# Variants of a nanobody against an Actinidia DRBM domain-containing protein

The surface covered by the binder comprised the edge of a β-strand and the face of an adjacent α-helix. It belonged to a DRBM domain-containing protein from Actinidia, of which the sequence below may be one domain, and the binder was a 124-residue nanobody (VHH). Nothing was measured at the bench: the structures were predicted, and each effect was judged from the computed interface.

Target sequence: MASSKSRLYEICAAKHWHPPSFECCEDGPSHKKLYAFKVTIEVQLEGSTTILECHGAPKSKKKMAEQHATEGALWSVSAGSNYVG

Starting nanobody: ELQLVESGGGLVQAGGSLTVSCAASGRTFSIIIMGWSRQAPGKERELVAGIRRGGPTVYADSVKGRFTISRDNAKNTLYLQMNSLKPEDTAMYYCAADRLLGGTTTRDRVYPYWGQGTQVTVSG

This is the structural model for those sequences.
Amino acid sequence: MASSKSRLYEICAAKHWHPPSFECCEDGPSHKKLYAFKVTIEVQLEGSTTILECHGAPKSKKKMAEQHATEGALWSVSAGSNYVG
Amino acid sequence: ELQLVESGGGLVQAGGSLTVSCAASGRTFSIIIMGWSRQAPGKERELVAGIRRGGPTVYADSVKGRFTISRDNAKNTLYLQMNSLKPEDTAMYYCAADRLLGGTTTRDRVYPYWGQGTQVTVSG
């Protein structure tokens, strides 16, 4: 259920990339606080390195915001695996 | 704002074929990747197929040879042709797109968008 983060770490380790980094931002008054995560991956392709910053949508619950951004990062890394092309 | 709307899901017999579509509207000029993910009950969402600006494609191993992703850029519409369907292909199929927020030659800032999904059910 919350294994998306573990899968992202596994992909980075398997490709010999640095571990992904997670950064949370909060906004709004305490009774309407929103959370949004940024997941950053250093993607090393043949002959080049690109920083992939995946921005997640704001959510009212921190775990949901983290999950949303993590699912997005998994999608972006997986769908973009042929960027070397 | 970028919006993704899936269609074409339904009930199909094992061994059958189905095409699902995703119409993109809004800031479509900034999309750098489009594709499909799926989620079956009790399972995690998994990549099915992706297509990058410029044309390169990727497929999950479980669907290679059976599924084909394509894109009509004039209509901003993404297609997934699914052949030789199996009961294990039963899932909610979500259209996905990465919008480029900005970037340099060494940094891409992206925002993934998701549709609401279209159900594909393979009986058999």

Residues were numbered sequentially along each chain, without an antibody numbering scheme. In the starting model, CDR3 residues T106, D108 and V110 formed backbone hydrogen bonds with the target strand at I51, E53 and H55. Binder residues I33, L47, A96, D98 and W114 surrounded W75 on the target helix. Each trial was compared with the template, meaning the best design up to that point.

(1) G35M/V58Q, in CDR1 and CDR2, was expected to reduce affinity greatly. Binder G35 had only grazed target W75, and V58 had rested on target A79. The variant could not be placed on the target with confidence, so its contacts were unknown. Methionine may have crowded the tryptophan, or polar glutamine may have suited the alanine poorly, but neither mutation was tested alone.

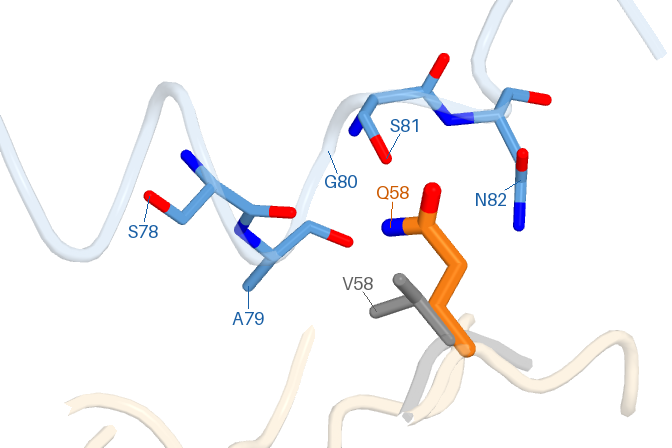
V58Q, with the variant laid onto the template's pose, showing the old side chain in gray, the new one in orange and target residues S78 to N82 in blue. Dashes in these pictures mark polar contacts in a single prediction; the discussion ignores those that don't recur across predictions.

(2) With D98L in CDR3, predicted affinity was higher, and the variant became the template. The aspartate had lain against target W75 and hydrogen-bonded to target S76, whereas leucine simply packed against S76. Binder S37 also gained a hydrogen bond to target W75, and binder E44 reached target A2. Removing a charge from a largely nonpolar patch probably outweighed the lost hydrogen bond.

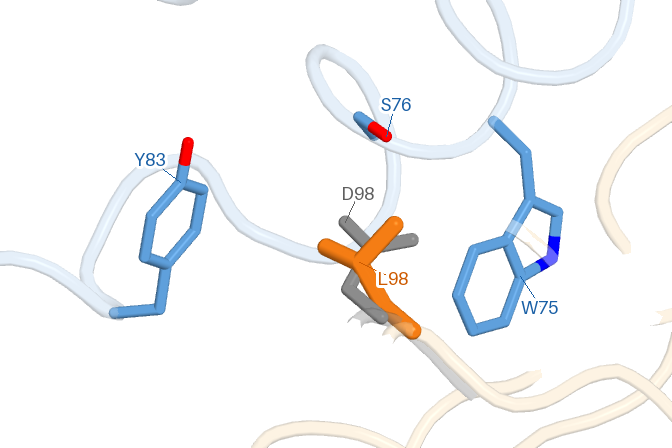
D98L beside target W75, S76 and Y83.

(3) I33F/T106Q, in CDR1 and CDR3, gave lower predicted affinity. Phenylalanine kept the isoleucine's contacts with target W75 and A79 but lost target Y83, while Q106 retained the backbone bond to target I51. Among other shifts, binder E44 left target A2 and S3 for a salt bridge with target R7. The bulky ring may have nudged the binder aside, although the two mutations were not separated.

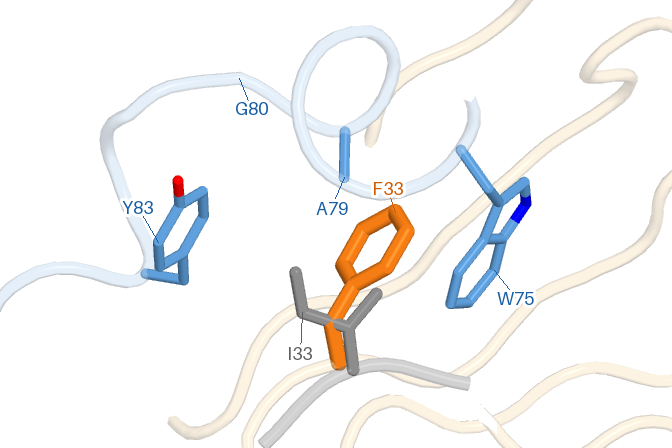
I33F with target W75, A79, G80 and Y83.

(4) D108Y in CDR3 left predicted affinity essentially unchanged. Tyrosine preserved the backbone bonds to target I51 and E53 and the contact with Y83. It added packing against target T50, V84 and G85, with hydrogen bonds to the backbone of the last two. Those two residues ended the target chain, where mobility may have made extra contacts worth little.

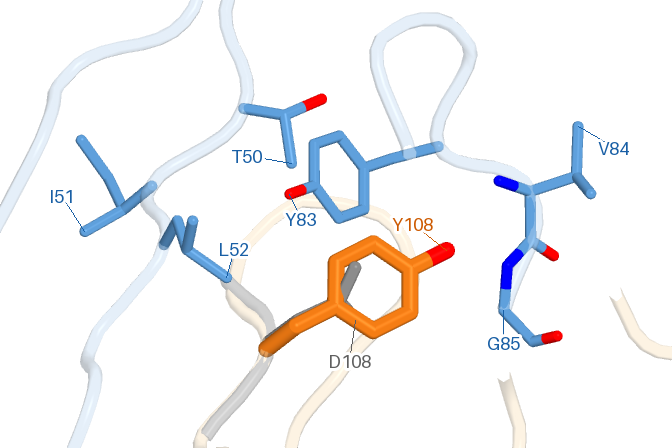
D108Y among target T50 to L52 and Y83 to G85.

(5) For G35Y in CDR1, predicted affinity was far lower. Tyrosine pressed against target W75, which glycine had scarcely reached, but binder S37 lost its hydrogen bond to that tryptophan and binder E44 lost target A2 and S3. Together with trial 1, this suggested that glycine left necessary room for the indole ring.

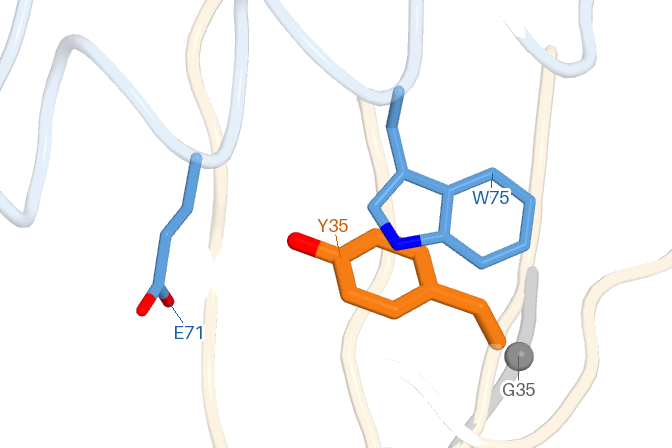
G35Y near target E71 and W75, with the earlier binder laid onto the new pose.

(6) D108I in CDR3 was expected to enhance affinity and was carried forward. Isoleucine kept the backbone bonds to target I51 and E53 and the contact with Y83, and it added packing against target T50. Binder R52 gained a hydrogen bond to the backbone of target N82, while binder E44 lost target A2. Because tyrosine had also reached T50 without benefit, the preference of β-branched residues for strand conformations offered a plausible explanation.

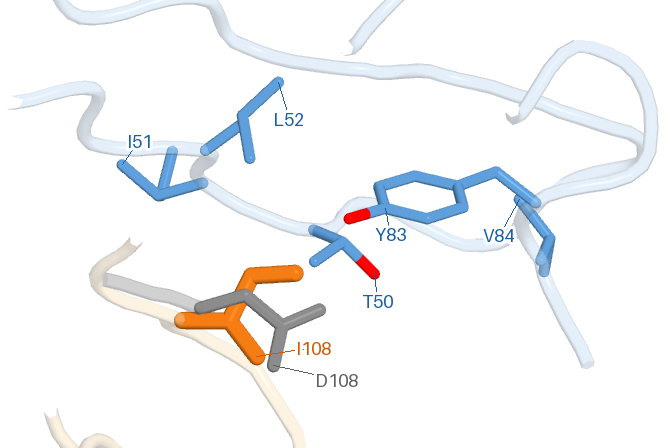
D108I with target T50, I51, L52, Y83 and V84.

(7) R107F in CDR3 made no appreciable difference to predicted affinity. Arginine had lain on target I51 and formed a salt bridge with target E53, and phenylalanine packed against both. Binder R109 moved its contact from target E53 to H55. The salt bridge appeared dispensable when another side chain covered the same part of the strand.

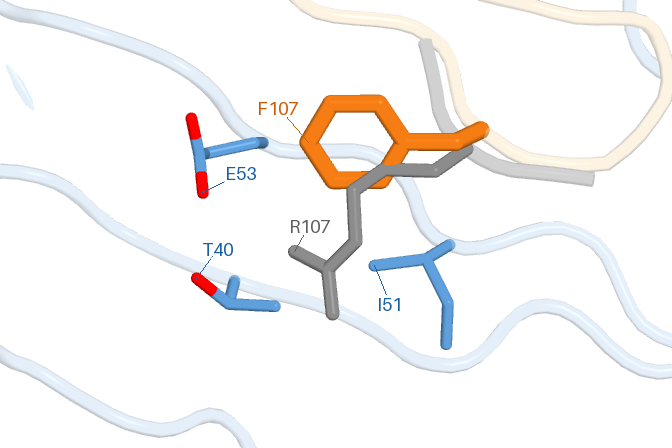
R107F beside target T40, I51 and E53.

(8) After I33L in CDR1, predicted affinity stayed level with that of the template. Leucine touched target W75 and A79 just as isoleucine had. This site apparently accepted either branching pattern in an aliphatic side chain of the same size.

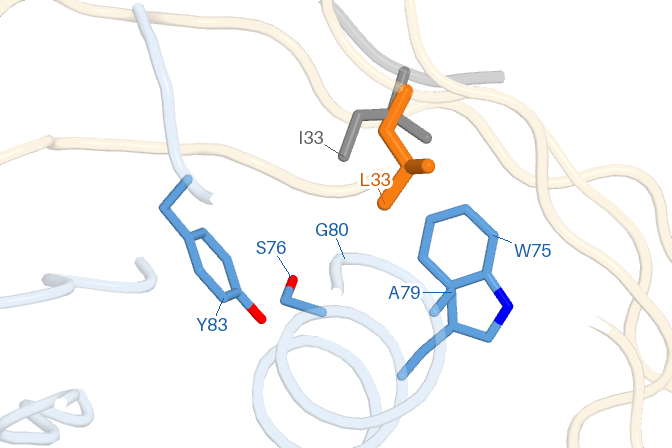
I33L with target W75, S76, A79, G80 and Y83.

(9) V110R/Y111T in CDR3 was expected to reduce affinity. Arginine kept the backbone bonds to target E53 and H55 and the contact with L52, but lost C54 while gaining a hydrogen bond to target S76. Threonine exchanged the tyrosine's packing across target H55, G56 and A57 for a hydrogen bond to the H55 backbone. The new polar contacts seemingly failed to repay the lost packing, though neither mutation could be singled out.

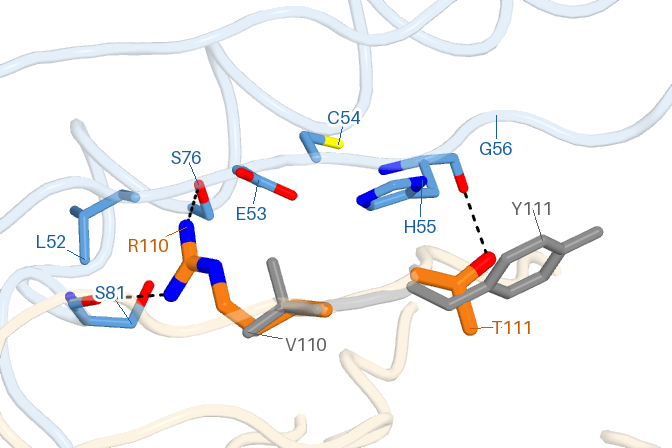
V110R/Y111T with target L52 to G56, S76 and S81.

(10) I33A in CDR1 lowered predicted affinity. Alanine still touched target W75 but no longer reached A79, and binder I108 lost its contact with target Y83. Given that leucine had been tolerated, the position probably needed enough nonpolar bulk to span a turn of the target helix.

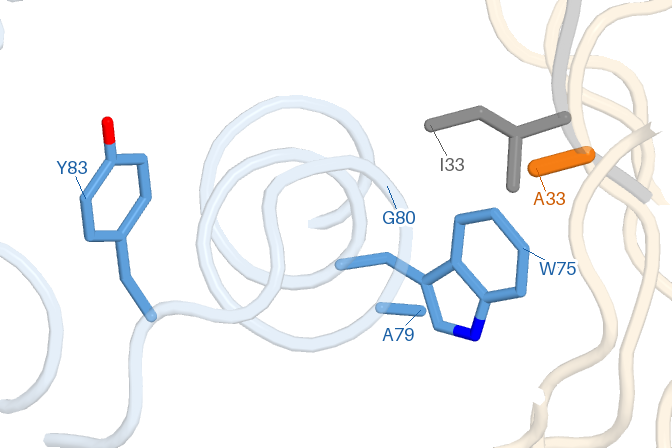
I33A near target W75, A79, G80 and Y83.

(11) R52K/T105P, in CDR2 and CDR3, was expected to leave affinity much as it was. Lysine retained the positive charge and the hydrogen bond to the backbone of target N82, and it added a contact with target G80. Proline, like threonine, only brushed target T50. A conservative exchange paired with a peripheral one evidently disturbed little.

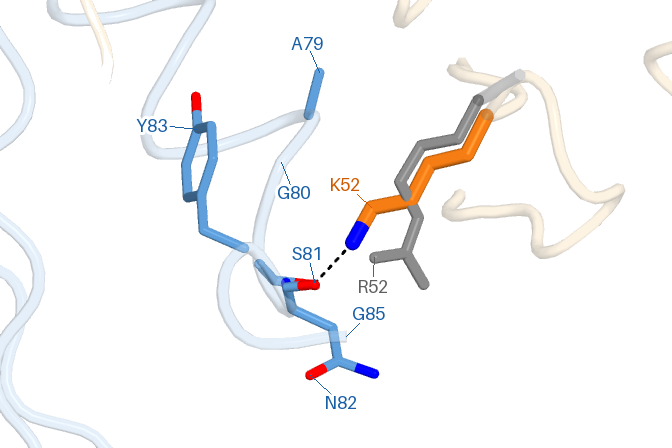
R52K with target A79 to Y83 and G85.

(12) With R107L in CDR3, predicted affinity was about the same. Leucine gave up the salt bridge to target E53 but packed against both I51 and E53, and binder E44 regained target A2. As in trial 7, nonpolar contact seemed an adequate substitute for the charge pair.

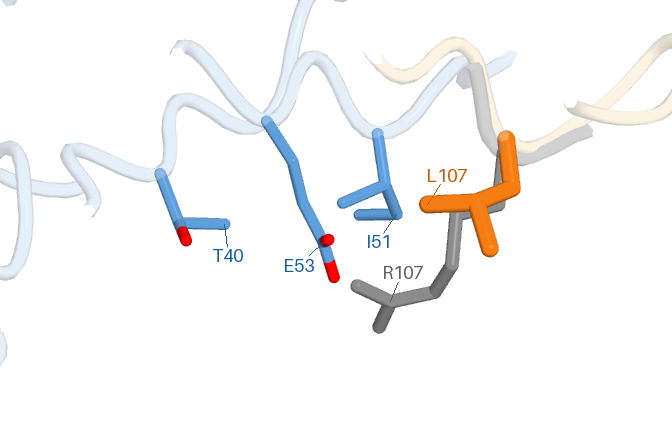
R107L next to target T40, I51 and E53.

(13) R109E in CDR3 resulted in lower predicted affinity. Arginine had rested against target E53, and glutamate put a negative charge close to that carboxylate. No other contact changes were seen, which made electrostatic repulsion the likeliest cause.

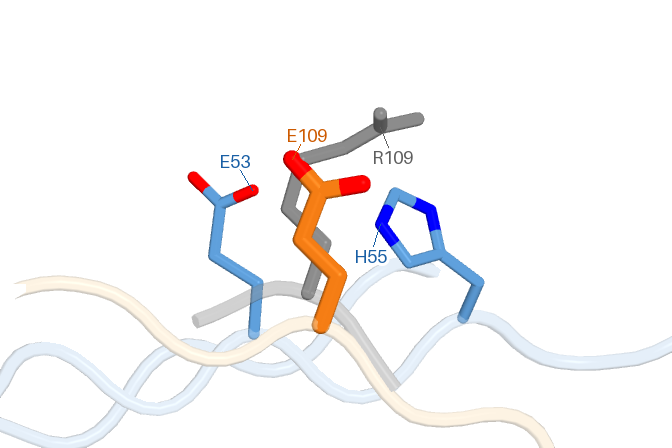
R109E beside target E53 and H55.

(14) I33A/I108L, in CDR1 and CDR3, was expected to reduce affinity. Alanine again lost target A79. Leucine maintained the backbone bonds and the packing on target T50 but lacked the contact with target Y83. I33A alone had produced both losses in trial 10, so this result said little about leucine at position 108.

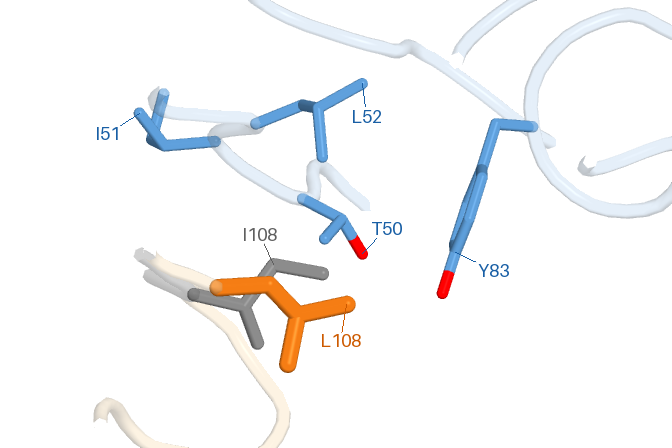
I108L with target T50, I51, L52 and Y83.

(15) T105V in CDR3 had no clear effect on predicted affinity. Both side chains made only glancing contact with target T50, so the threonine hydroxyl seemed unimportant. Binder R52 lost its hydrogen bond to the backbone of target N82, suggesting that this bond also contributed little.

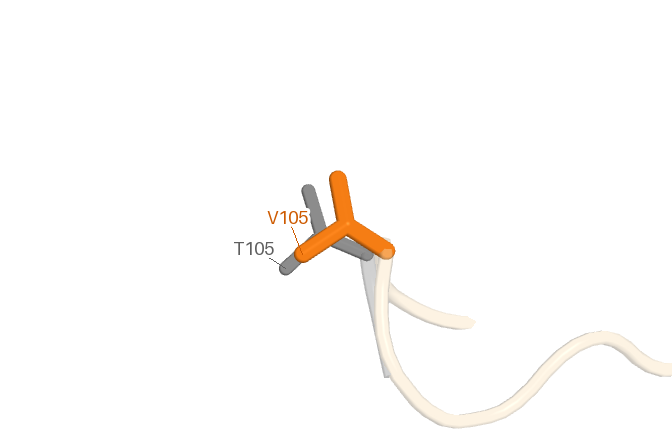
T105V, with no target residue near enough to be drawn.

(16) For V58F/L98V, in CDR2 and CDR3, predicted affinity was higher, and both mutations entered the template. Where V58 had touched only target A79, phenylalanine extended over W75, S78 and A79. Binder position 98 shifted its packing from target S76 to W75. In the framework, S37 gained a hydrogen bond and R45 a salt bridge to target E71, while binder L47, R52 and L101 lost contacts with target S78, N82 and H55, respectively. Fuller enclosure of the tryptophan and the new framework contacts may explain the gain, which could not be assigned to either mutation alone.

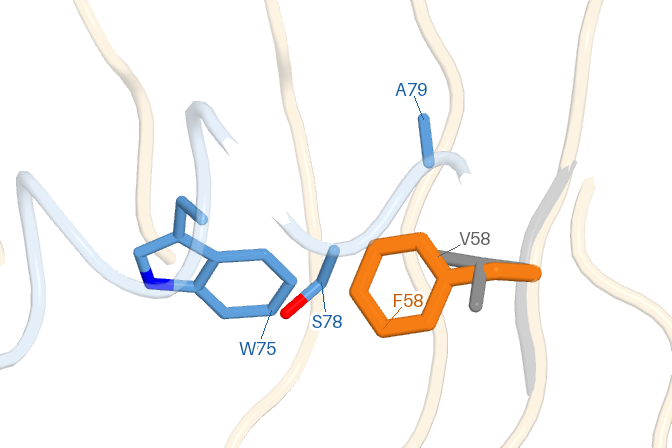
V58F near target W75, S78 and A79, with the earlier binder laid onto the new pose.

(17) T105S in CDR3 was expected to have little effect on affinity. In this template, position 105 hydrogen-bonded to target T50 through its own backbone, and serine did the same. Binder I108 gained a contact with target V84. A bond made by the main chain presumably had no need of the threonine methyl group.

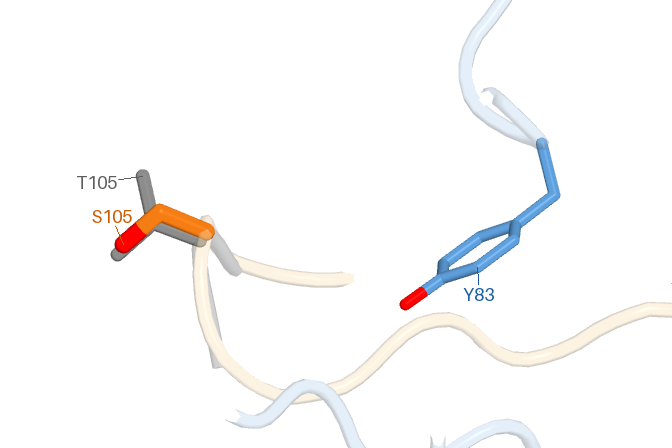
T105S with target Y83.

(18) Following P112A in CDR3, predicted affinity was similar to the template's. Proline had packed against target C54, H68 and G72, with a hydrogen bond from its backbone to H68. Alanine lost these contacts but formed a backbone bond with target H55. Unlike proline, alanine has an amide hydrogen to donate, and longer strand pairing may have offset the lost packing.

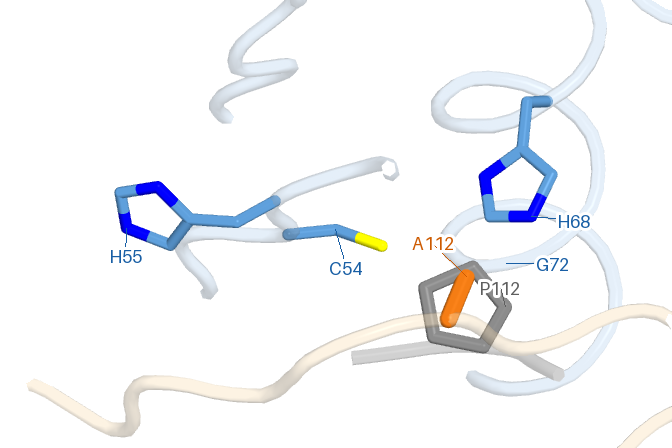
P112A among target C54, H55, H68 and G72.

(19) R109H in CDR3 left predicted affinity roughly where it had been. Arginine had packed against target E53, whereas histidine contacted and hydrogen-bonded to both E53 and H55. The extra bonds brought no evident gain. Read alongside trial 13, this suggested that avoiding a negative charge mattered more than keeping a positive one.

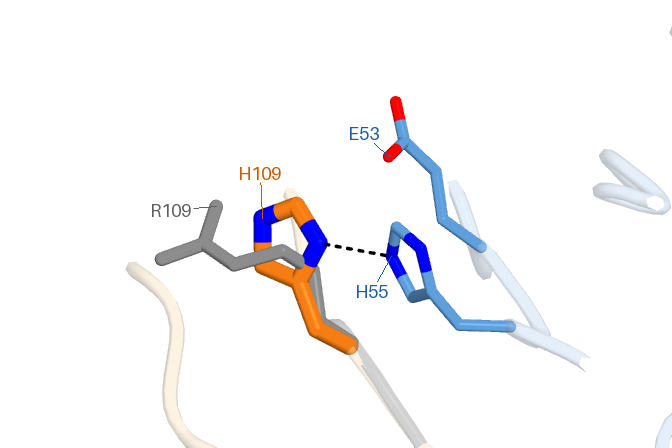
R109H next to target E53 and H55.

The best design overall was the variant from trial 16, which differed from the start by V58F/D98V/D108I. Its predicted affinity was far higher than that of the starting nanobody, and its interface was modelled with confidence.

Final nanobody: ELQLVESGGGLVQAGGSLTVSCAASGRTFSIIIMGWSRQAPGKERELVAGIRRGGPTFYADSVKGRFTISRDNAKNTLYLQMNSLKPEDTAMYYCAAVRLLGGTTTRIRVYPYWGQGTQVTVSG

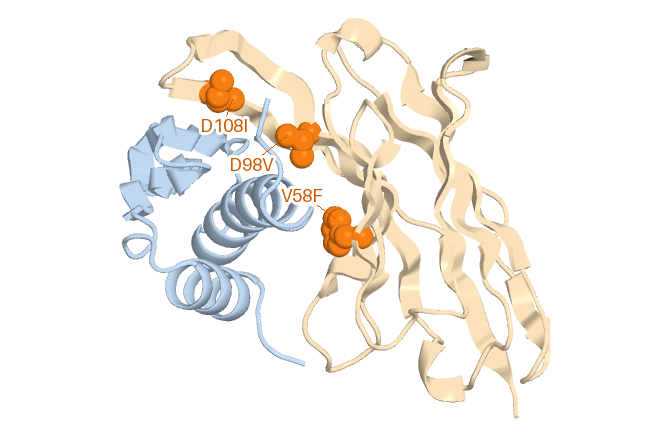
The whole final complex, with the target in pale blue, the binder in pale orange and the side chains that differ from the start as orange spheres.

On the target helix, the predictions favored a nonpolar enclosure for W75, built from binder I33, L47, F58, A96 and V98. Position 33 did best with isoleucine or leucine, and position 98 with an aliphatic residue in place of aspartate. Phenylalanine at 58 was favored in combination with valine at 98. Beside this patch, framework residues S37, R45 and W114 supplied polar partners for target E71, although they were never varied.

Along the target strand, the predictions favored a CDR3 that paired its backbone with I51, E53 and H55. Isoleucine was preferred at binder position 108, and V110 and Y111 together provided packing across target L52 to A57. Binder positions 105 and 107 accepted every replacement tried, and 112 accepted alanine. The changes to avoid were a bulky residue in place of binder G35, truncation of I33 to alanine, an acidic residue at 109 next to target E53, and the paired mutations I33F/T106Q and V110R/Y111T.